A nanobody against a DUF5615 domain-containing protein, swap by swap

The starting design was a 116-residue nanobody, modelled against a patch of helix and loop on a DUF5615 domain-containing protein from Alphaproteobacteria. Every structure and binding outcome here was computed, not measured.

Target sequence: MKFIIDSQLPPALAVRLTAMGHASWHIGELAALDAPDAAICALAAQRGCAIISKDADFLRLTMSHGVPLLWLRVGNCSNASLLDIVCGRMAVVVATFEGGERIVELR

Starting design: EVQLVESGGGLVQAGGSLRLFCAASGFTFSDDLNAWLRQAPGKRREWVALIFPSGETFYADSVKDRFTISRDNAKNTVSLQMNSLKPEDTAIYFCARQNEDFKTLWGQGTQVTVSS

Backbone model:
């Protein structure tokens, strides 16, 4: 499954998910662009990607574009802890999306 | 060598029009996202317009209804039609392309100067 990683998340998440077989890209360096969230959702739809973000604003946008969202609500933690939490649960997350859910929330 | 070359910049009076062109060399546009950005003196570079391979377009609020981005796959070019130009549109305009792997290629920029 392919993922676009929101700019507020560490770029290392994209590298680690890709190494696990889930092609992933960090979007915060989209040509050093300040592209609006709606354009990011359109990009995800065009390229068959799900979005990973902490930002609740993506809930409405991903629903309207038919794009799957992994919504992270893990609180304040180190980047290393964030990576471990997300990567450790990724198999369940992918299975849930493949089962037809469009939003998966991780706490 | 893979590059983007901008052209069409120059000096124009307020209310006038310019058309910028961006030509790809060493590769052919396909599933690329194309963008125009601009940087005014002393300001951060800001996004102006995007065009997707589908033809879907997005514009910054400051240029909406005045600027039009288009892509010609047969000519391997992207253009920006700029109408009703204002002094605030004065900037260096950059063409950019992001490929399927999210790798970005930048042009060197072309100066647009709008005089009152």

Numbering runs sequentially along each chain, without an antibody scheme. In the binder's CDR2 loop, Phe52 and Phe58 covered a target helix bearing Ala38, Ala39, Ala42 and Leu43. In CDR3, Phe102 sat among the target's Ile4, Trp25, Leu43 and Arg47. Binder Asp31, Gln98 and Asn99 made backbone hydrogen bonds with that arginine, while framework residues Leu37, Trp47 and Trp106 met a target loop at Leu33, Pro36 and Ala32 respectively. Each step applied swaps to the best design so far, called the parent.

Step 1 swapped serine 54 to arginine in CDR2, and the predicted binding call was no change. Serine had only grazed target Gln46, and arginine found no lasting partner, so its length and charge apparently went unused. The parent stayed.

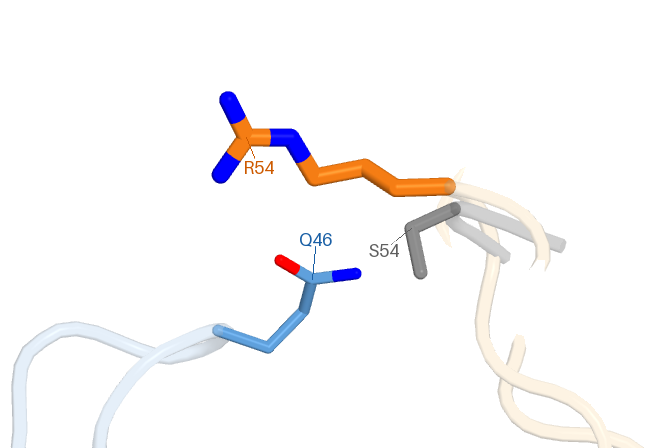
Serine 54 to arginine near target Gln46, with the old side chain gray, the new one orange and the target blue. Only one of the repeated predictions is pictured each time, with dashes for its possible hydrogen bonds; the text counts only contacts that most of the models share.

Given aspartate 32 to arginine in CDR1 and leucine 50 to phenylalanine in CDR2, the step 2 variant was expected to bind about as well as the parent. The ring rested more fully against target Ala35 and Ala39 than leucine had. However, Arg32 put a positive charge beside target Arg47, and binder Gln98 lost its bond there. Benefit and cost may have cancelled, and neither swap was kept.

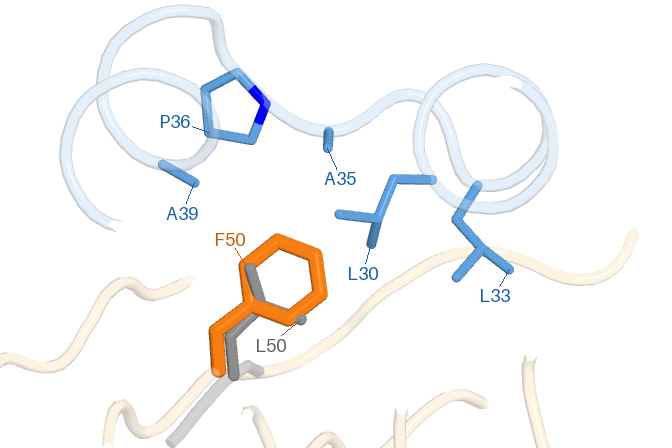
Leucine 50 to phenylalanine beside target Leu33, Ala35 and Ala39.

Step 3 changed glutamate 56 to methionine, phenylalanine 102 to leucine and threonine 104 to phenylalanine, and modelling suggested that the binder lost affinity. The variant could not be placed reliably and was dropped. Of the replaced residues only Phe102 had been well engaged, making the loss of its ring a plausible but unproven cause.

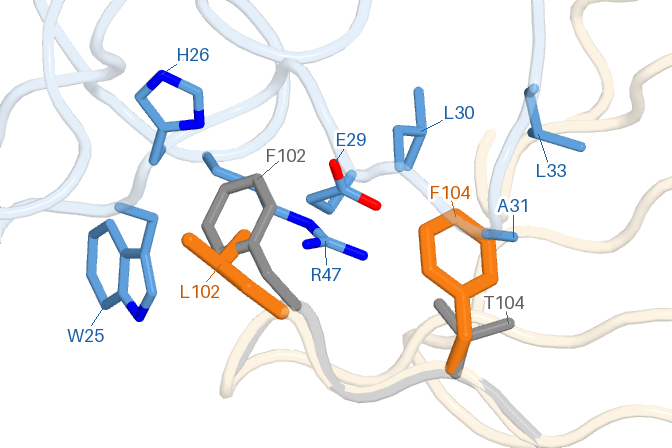
Phenylalanine 102 to leucine and threonine 104 to phenylalanine, laid onto the parent's pose near target Trp25, Glu29 and Arg47.

On the step 4 prediction, serine 54 to phenylalanine with phenylalanine 102 to valine would make binding weaker. Again no trustworthy arrangement emerged, and the parent stayed. A short valine may be unable to span the space between target Ile4, Trp25 and Leu43, although its effect was not isolated.

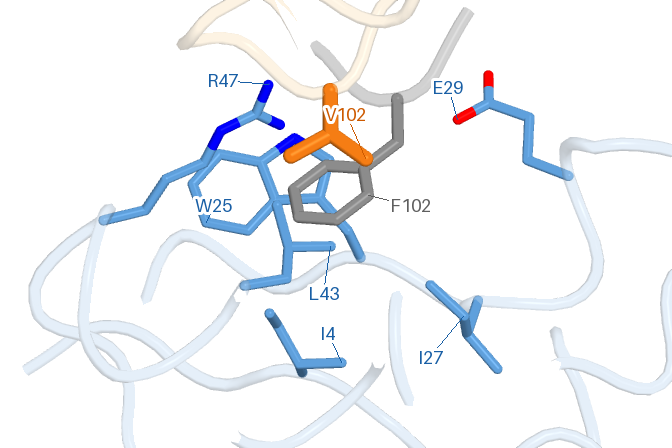
Phenylalanine 102 to valine among target Ile4, Trp25, Leu43 and Arg47.

For step 5, threonine 104 to glutamate in CDR3, the computed binding call was a gain. Threonine had merely brushed target Glu29, whereas glutamate lay against target Leu30 and hydrogen-bonded to the backbone of Ala31. The longer side chain probably brought an acceptor within reach of the loop's backbone amide. Binder Gln98 also gained a bond to target Arg47, and this variant became the parent.

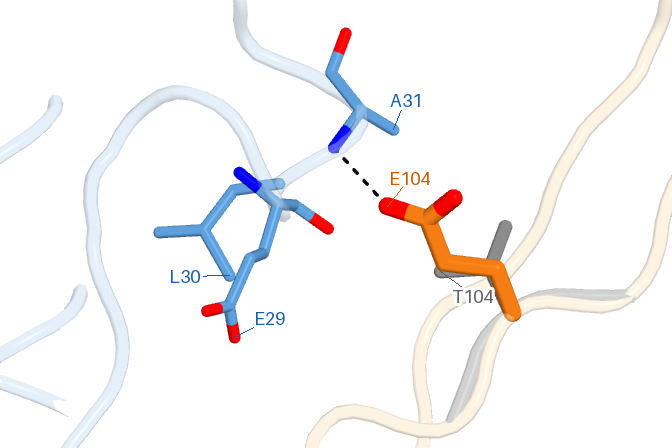
Threonine 104 to glutamate beside target Glu29, Leu30 and Ala31, with the old binder laid onto the new pose.

With phenylalanine 58 to tryptophan, the step 6 variant was expected to fall far short of the parent in binding. Phenylalanine had lain across target Ala38, Ala39 and Ala42, but with tryptophan the model found no convincing fit. Alanines make a shallow surface close to the helix backbone, which perhaps could not accommodate the larger ring. Phe58 was retained.

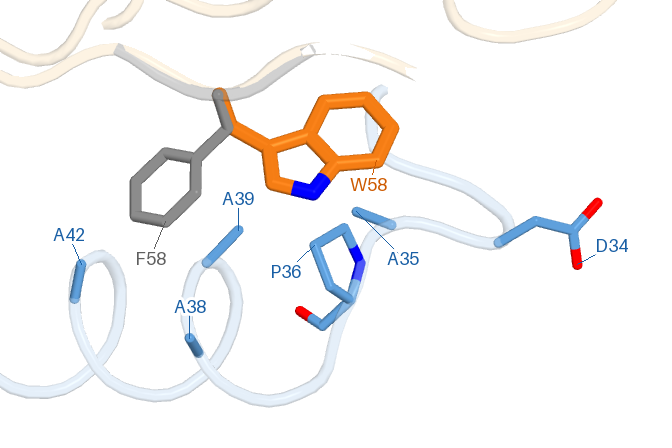
Phenylalanine 58 to tryptophan, laid onto the parent's pose by target Ala38, Ala39 and Ala42.

Step 7 paired glutamine 98 to leucine with phenylalanine 102 to methionine, and the modelled binder gained affinity. Leu98 gave up glutamine's side-chain bond to target Arg47 but kept the backbone bond and added nonpolar contact with target Leu33 and Leu43. Flexible Met102 still reached target Ile4, Trp25, Leu43 and Arg47, though no longer Leu30 or Cys49. Binder Glu104 also bonded to the backbone of target Ala32. Better coverage of the hydrophobic patch may explain the result, and both swaps were carried forward.

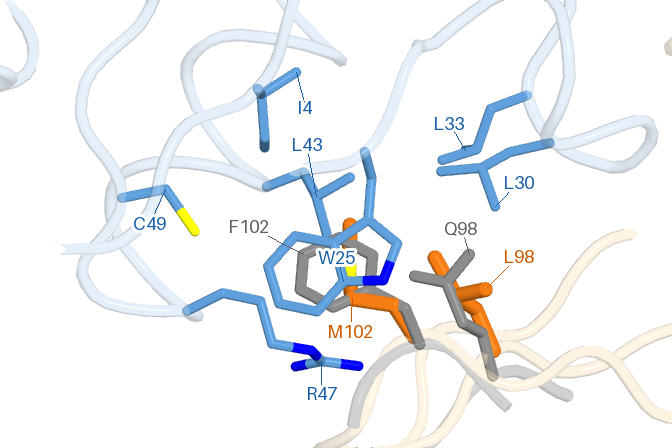
Glutamine 98 to leucine and phenylalanine 102 to methionine among target Ile4, Trp25, Leu33, Leu43 and Arg47.

In step 8, phenylalanine 52 to asparagine, phenylalanine 58 to methionine and alanine 96 to valine were predicted to make binding much weaker. Phe52 had covered target Ala42 and Leu43, but asparagine hardly reached Ala42. Met58 traded target Ala42 for Pro36, and position 96 remained marginal. Uncovering the nonpolar helix face was the likely cost, and the parent stayed.

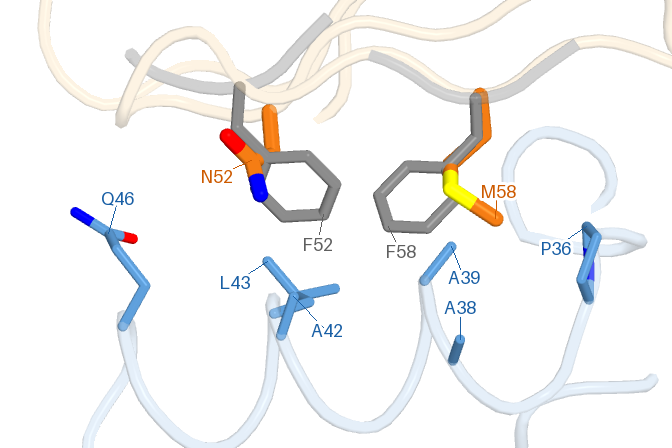
Phenylalanine 52 to asparagine and phenylalanine 58 to methionine along target Pro36, Ala39, Ala42 and Leu43.

The predicted binding call for step 9, aspartate 31 to tyrosine with methionine 102 to leucine, was a loss. Tyr31 preserved the backbone bond to target Arg47, but Leu102 lost touch with target Ile4, and binder Leu98 left target Leu43. Branched leucine may reach less deeply than methionine or phenylalanine, consistent with step 3. Neither swap was kept.

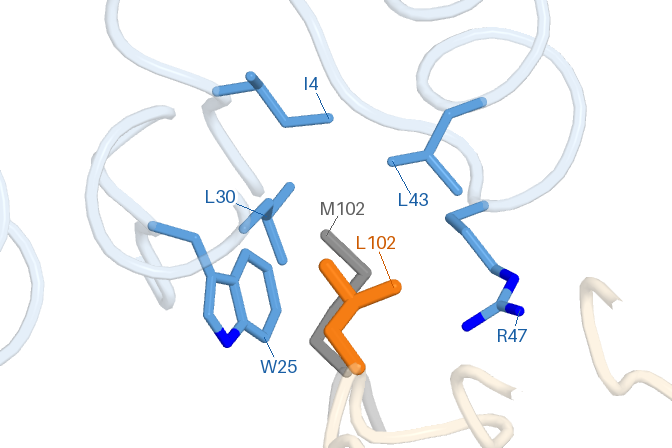
Methionine 102 to leucine among target Ile4, Trp25, Leu43 and Arg47.

Given aspartate 32 to glutamine, the step 10 variant was expected to fall short of the parent in binding. Aspartate's faint contact with target Arg47 vanished, as did the bond from neighbouring binder Asp31. Asp32 may help position CDR1, but charge alone is an incomplete explanation, since arginine here was tolerated alongside another swap in step 2. Asp32 stayed.

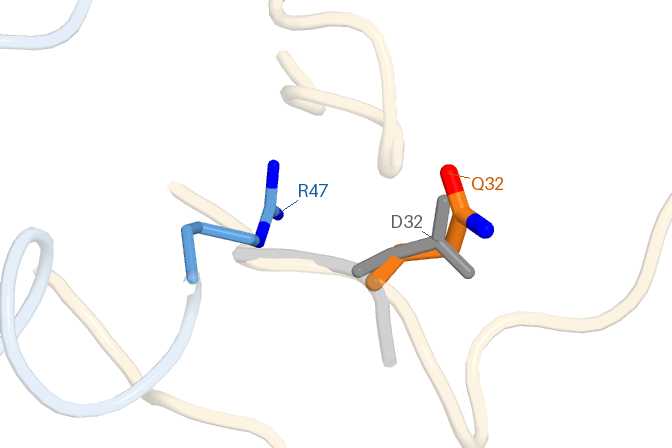
Aspartate 32 to glutamine near target Arg47.

Upon aspartate 31 to asparagine and glutamate 104 to asparagine in step 11, modelling suggested that the binder retained its affinity. Asn31 kept the backbone bond to target Arg47. Asn104 still touched target Leu30 and bonded to the backbone at Glu29 and Ala31, in place of Ala31 and Ala32. Hydrogen bonding therefore seemed more important than charge here. The parent was unchanged.

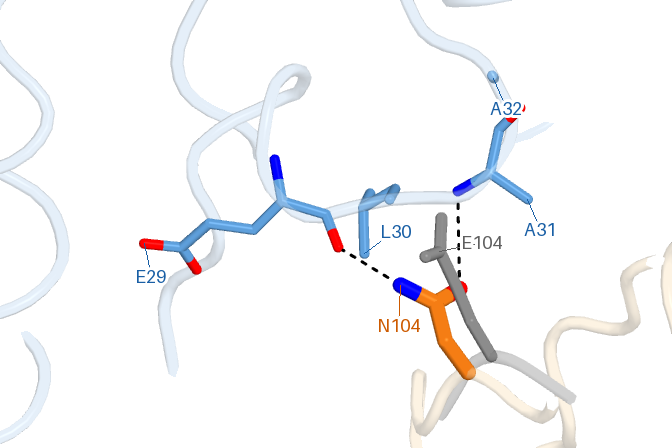
Glutamate 104 to asparagine beside target Glu29, Leu30, Ala31 and Ala32.

On the step 12 prediction, aspartate 31 to glutamate with phenylalanine 58 to leucine would weaken binding. Glu31 held the same backbone bond, but Leu58 touched only target Ala39, leaving Ala38 and Ala42, and binder Met102 slipped from target Ile4. A flat ring probably covers these alanines better than a branched chain. The variant was set aside.

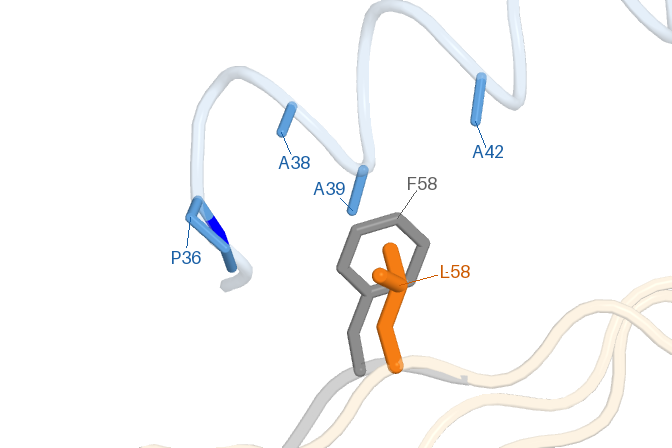
Phenylalanine 58 to leucine over target Ala38, Ala39 and Ala42.

For step 13, glutamate 100 to glutamine and methionine 102 to arginine in CDR3, the computed binding call was a large loss. The variant had no dependable placement and was discarded. Glu100 had only skimmed target Arg47, so suspicion fell mainly on Arg102, which would push a positive charge into a hydrophobic site beside that arginine.

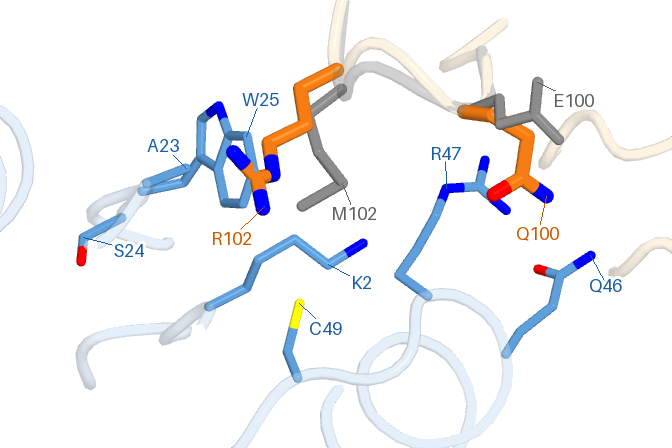
Glutamate 100 to glutamine and methionine 102 to arginine, laid onto the parent's pose near target Trp25 and Arg47.

With phenylalanine 52 to leucine, serine 54 to aspartate and glutamate 56 to glutamine, the step 14 variant was expected to surpass the parent in binding. Leu52 held target Ala42 and Leu43 and added Gln46. Where serine had lacked a steady partner, Asp54 made backbone and side-chain hydrogen bonds with Gln46, whose amide suits a carboxylate. Gln56 remained peripheral. Engaging Gln46 probably helped, though no swap could be credited alone, and all three entered the parent.

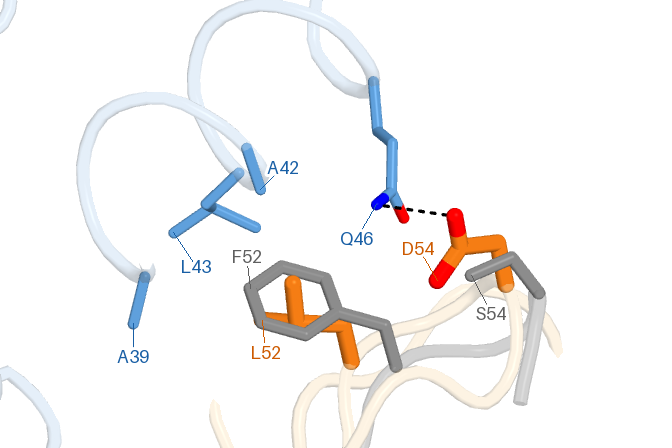
Phenylalanine 52 to leucine and serine 54 to aspartate beside target Ala42, Leu43 and Gln46.

Step 15 combined aspartate 31 to leucine, aspartate 54 to glutamate and asparagine 99 to leucine, and modelled affinity fell sharply. Leu31 lost the backbone bond to target Arg47, although Leu99 kept its own. Glu54, just a methylene longer than aspartate, scarcely met target Gln46. Disturbing both polar anchors likely accounted for the drop, and the parent stayed.

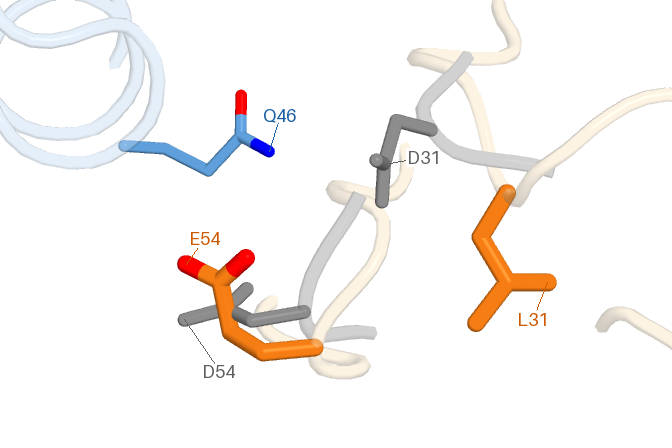
Aspartate 31 to leucine and aspartate 54 to glutamate, shown with target Gln46.

In step 16, phenylalanine 58 to arginine, leucine 98 to isoleucine and glutamate 104 to aspartate were predicted to make binding far weaker. The complex was too uncertain for contacts to explain why. A charge over the target's alanines, altered branching beside its Leu33 and a shorter reach toward its loop backbone could each have contributed. None was kept.

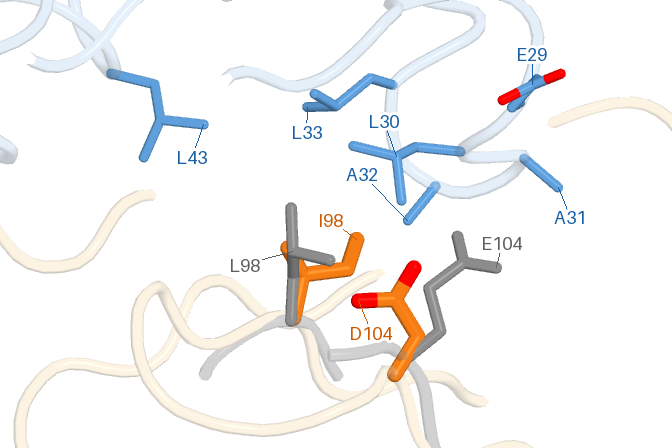
Leucine 98 to isoleucine and glutamate 104 to aspartate, laid onto the parent's pose near target Leu30, Ala31, Leu33 and Leu43.

Step 17 changed aspartate 31 to tyrosine, proline 53 to serine and glutamate 104 to isoleucine, and the predicted binding call was a loss. The binder shifted, with Tyr31 leaving target Arg47 and Ile104 resting on target Glu29 and Leu33 without glutamate's hydrogen bonds. Ser53 exchanged proline's contact with target Leu43 for bonds to Gln46, and binder Asp32 formed a salt bridge with target Arg47. These additions apparently did not repay the losses, and the parent stayed.

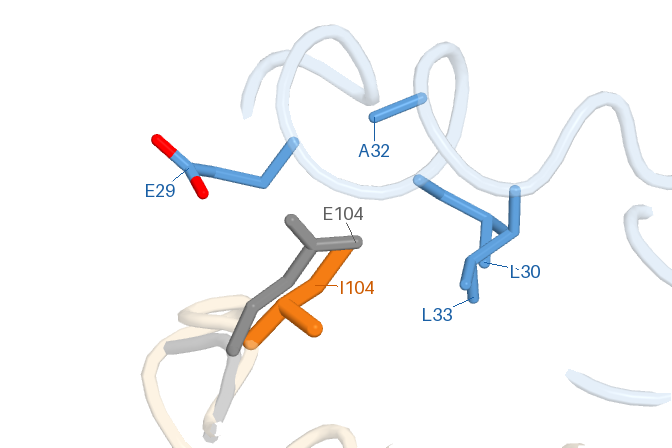
Glutamate 104 to isoleucine near target Glu29, Leu30 and Leu33, with the old binder laid onto the new pose.

Given binder leucine 33 to tyrosine, aspartate 54 to lysine and glutamate 104 to leucine, the step 18 variant was expected to bind far less well than the parent. Tyr33 in CDR1 added target Leu30 and Leu33 to its contact with Leu43. Yet Lys54 lost the side-chain bond to target Gln46, and Leu104 met target Leu33 without bonding to the loop backbone. Extra nonpolar contact seemed a poor substitute for those bonds, and the swaps were dropped.

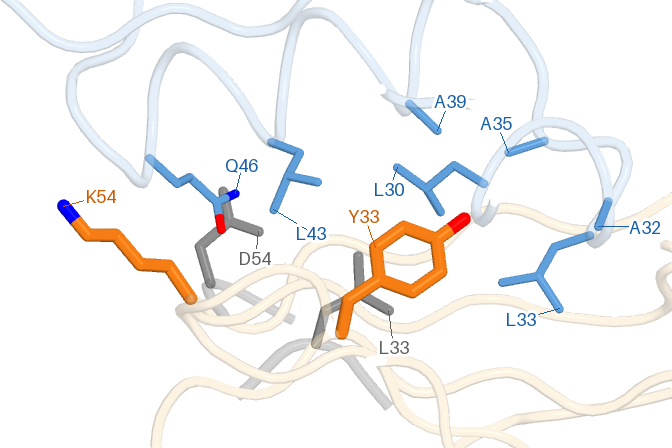
Binder leucine 33 to tyrosine and aspartate 54 to lysine among target Leu30, Leu33, Leu43 and Gln46.

The best design overall was the parent from step 14, carrying Leu52, Asp54, Gln56, Leu98, Met102 and Glu104. It was predicted to bind far better than the start, with moderate confidence in its modelled interface.

Final design: EVQLVESGGGLVQAGGSLRLFCAASGFTFSDDLNAWLRQAPGKRREWVALILPDGQTFYADSVKDRFTISRDNAKNTVSLQMNSLKPEDTAIYFCARLNEDMKELWGQGTQVTVSS

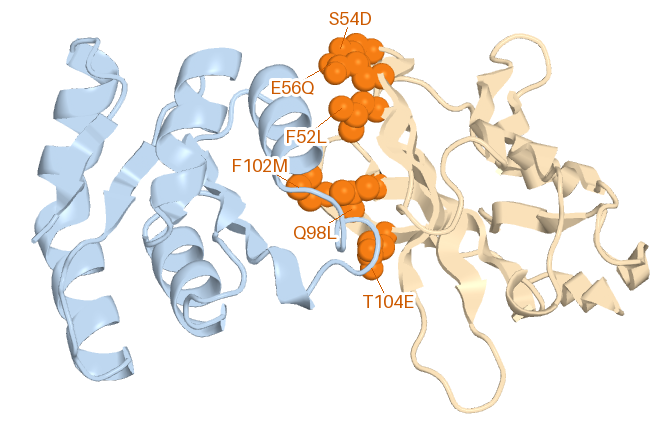
The whole final complex, with the target pale blue, the binder pale orange and side chains that differ from the start as orange spheres.

For this target, the predictions favor a fitted hydrophobic centre bordered by hydrogen bonds. The centre takes phenylalanine at binder position 58 over target Ala38 and Ala39, leucine at 52 over Ala42 and Leu43, leucine at 98 against Leu33, and methionine at 102 reaching Ile4 and Trp25. Around it, they favor aspartate at binder position 54 for target Gln46, glutamate or asparagine at 104 for the target backbone near Ala31, and backbone bonds from 31, 98 and 99 to target Arg47.

The clearest things to avoid, each predicted to weaken binding on its own, are tryptophan at 58 and glutamine at 32. With less certainty, because the swaps came in groups, the predictions also disfavor removing the ring at 58, a small polar residue at 52, branched aliphatic or positive side chains at 102, longer replacements for Asp54, and nonpolar side chains at 104.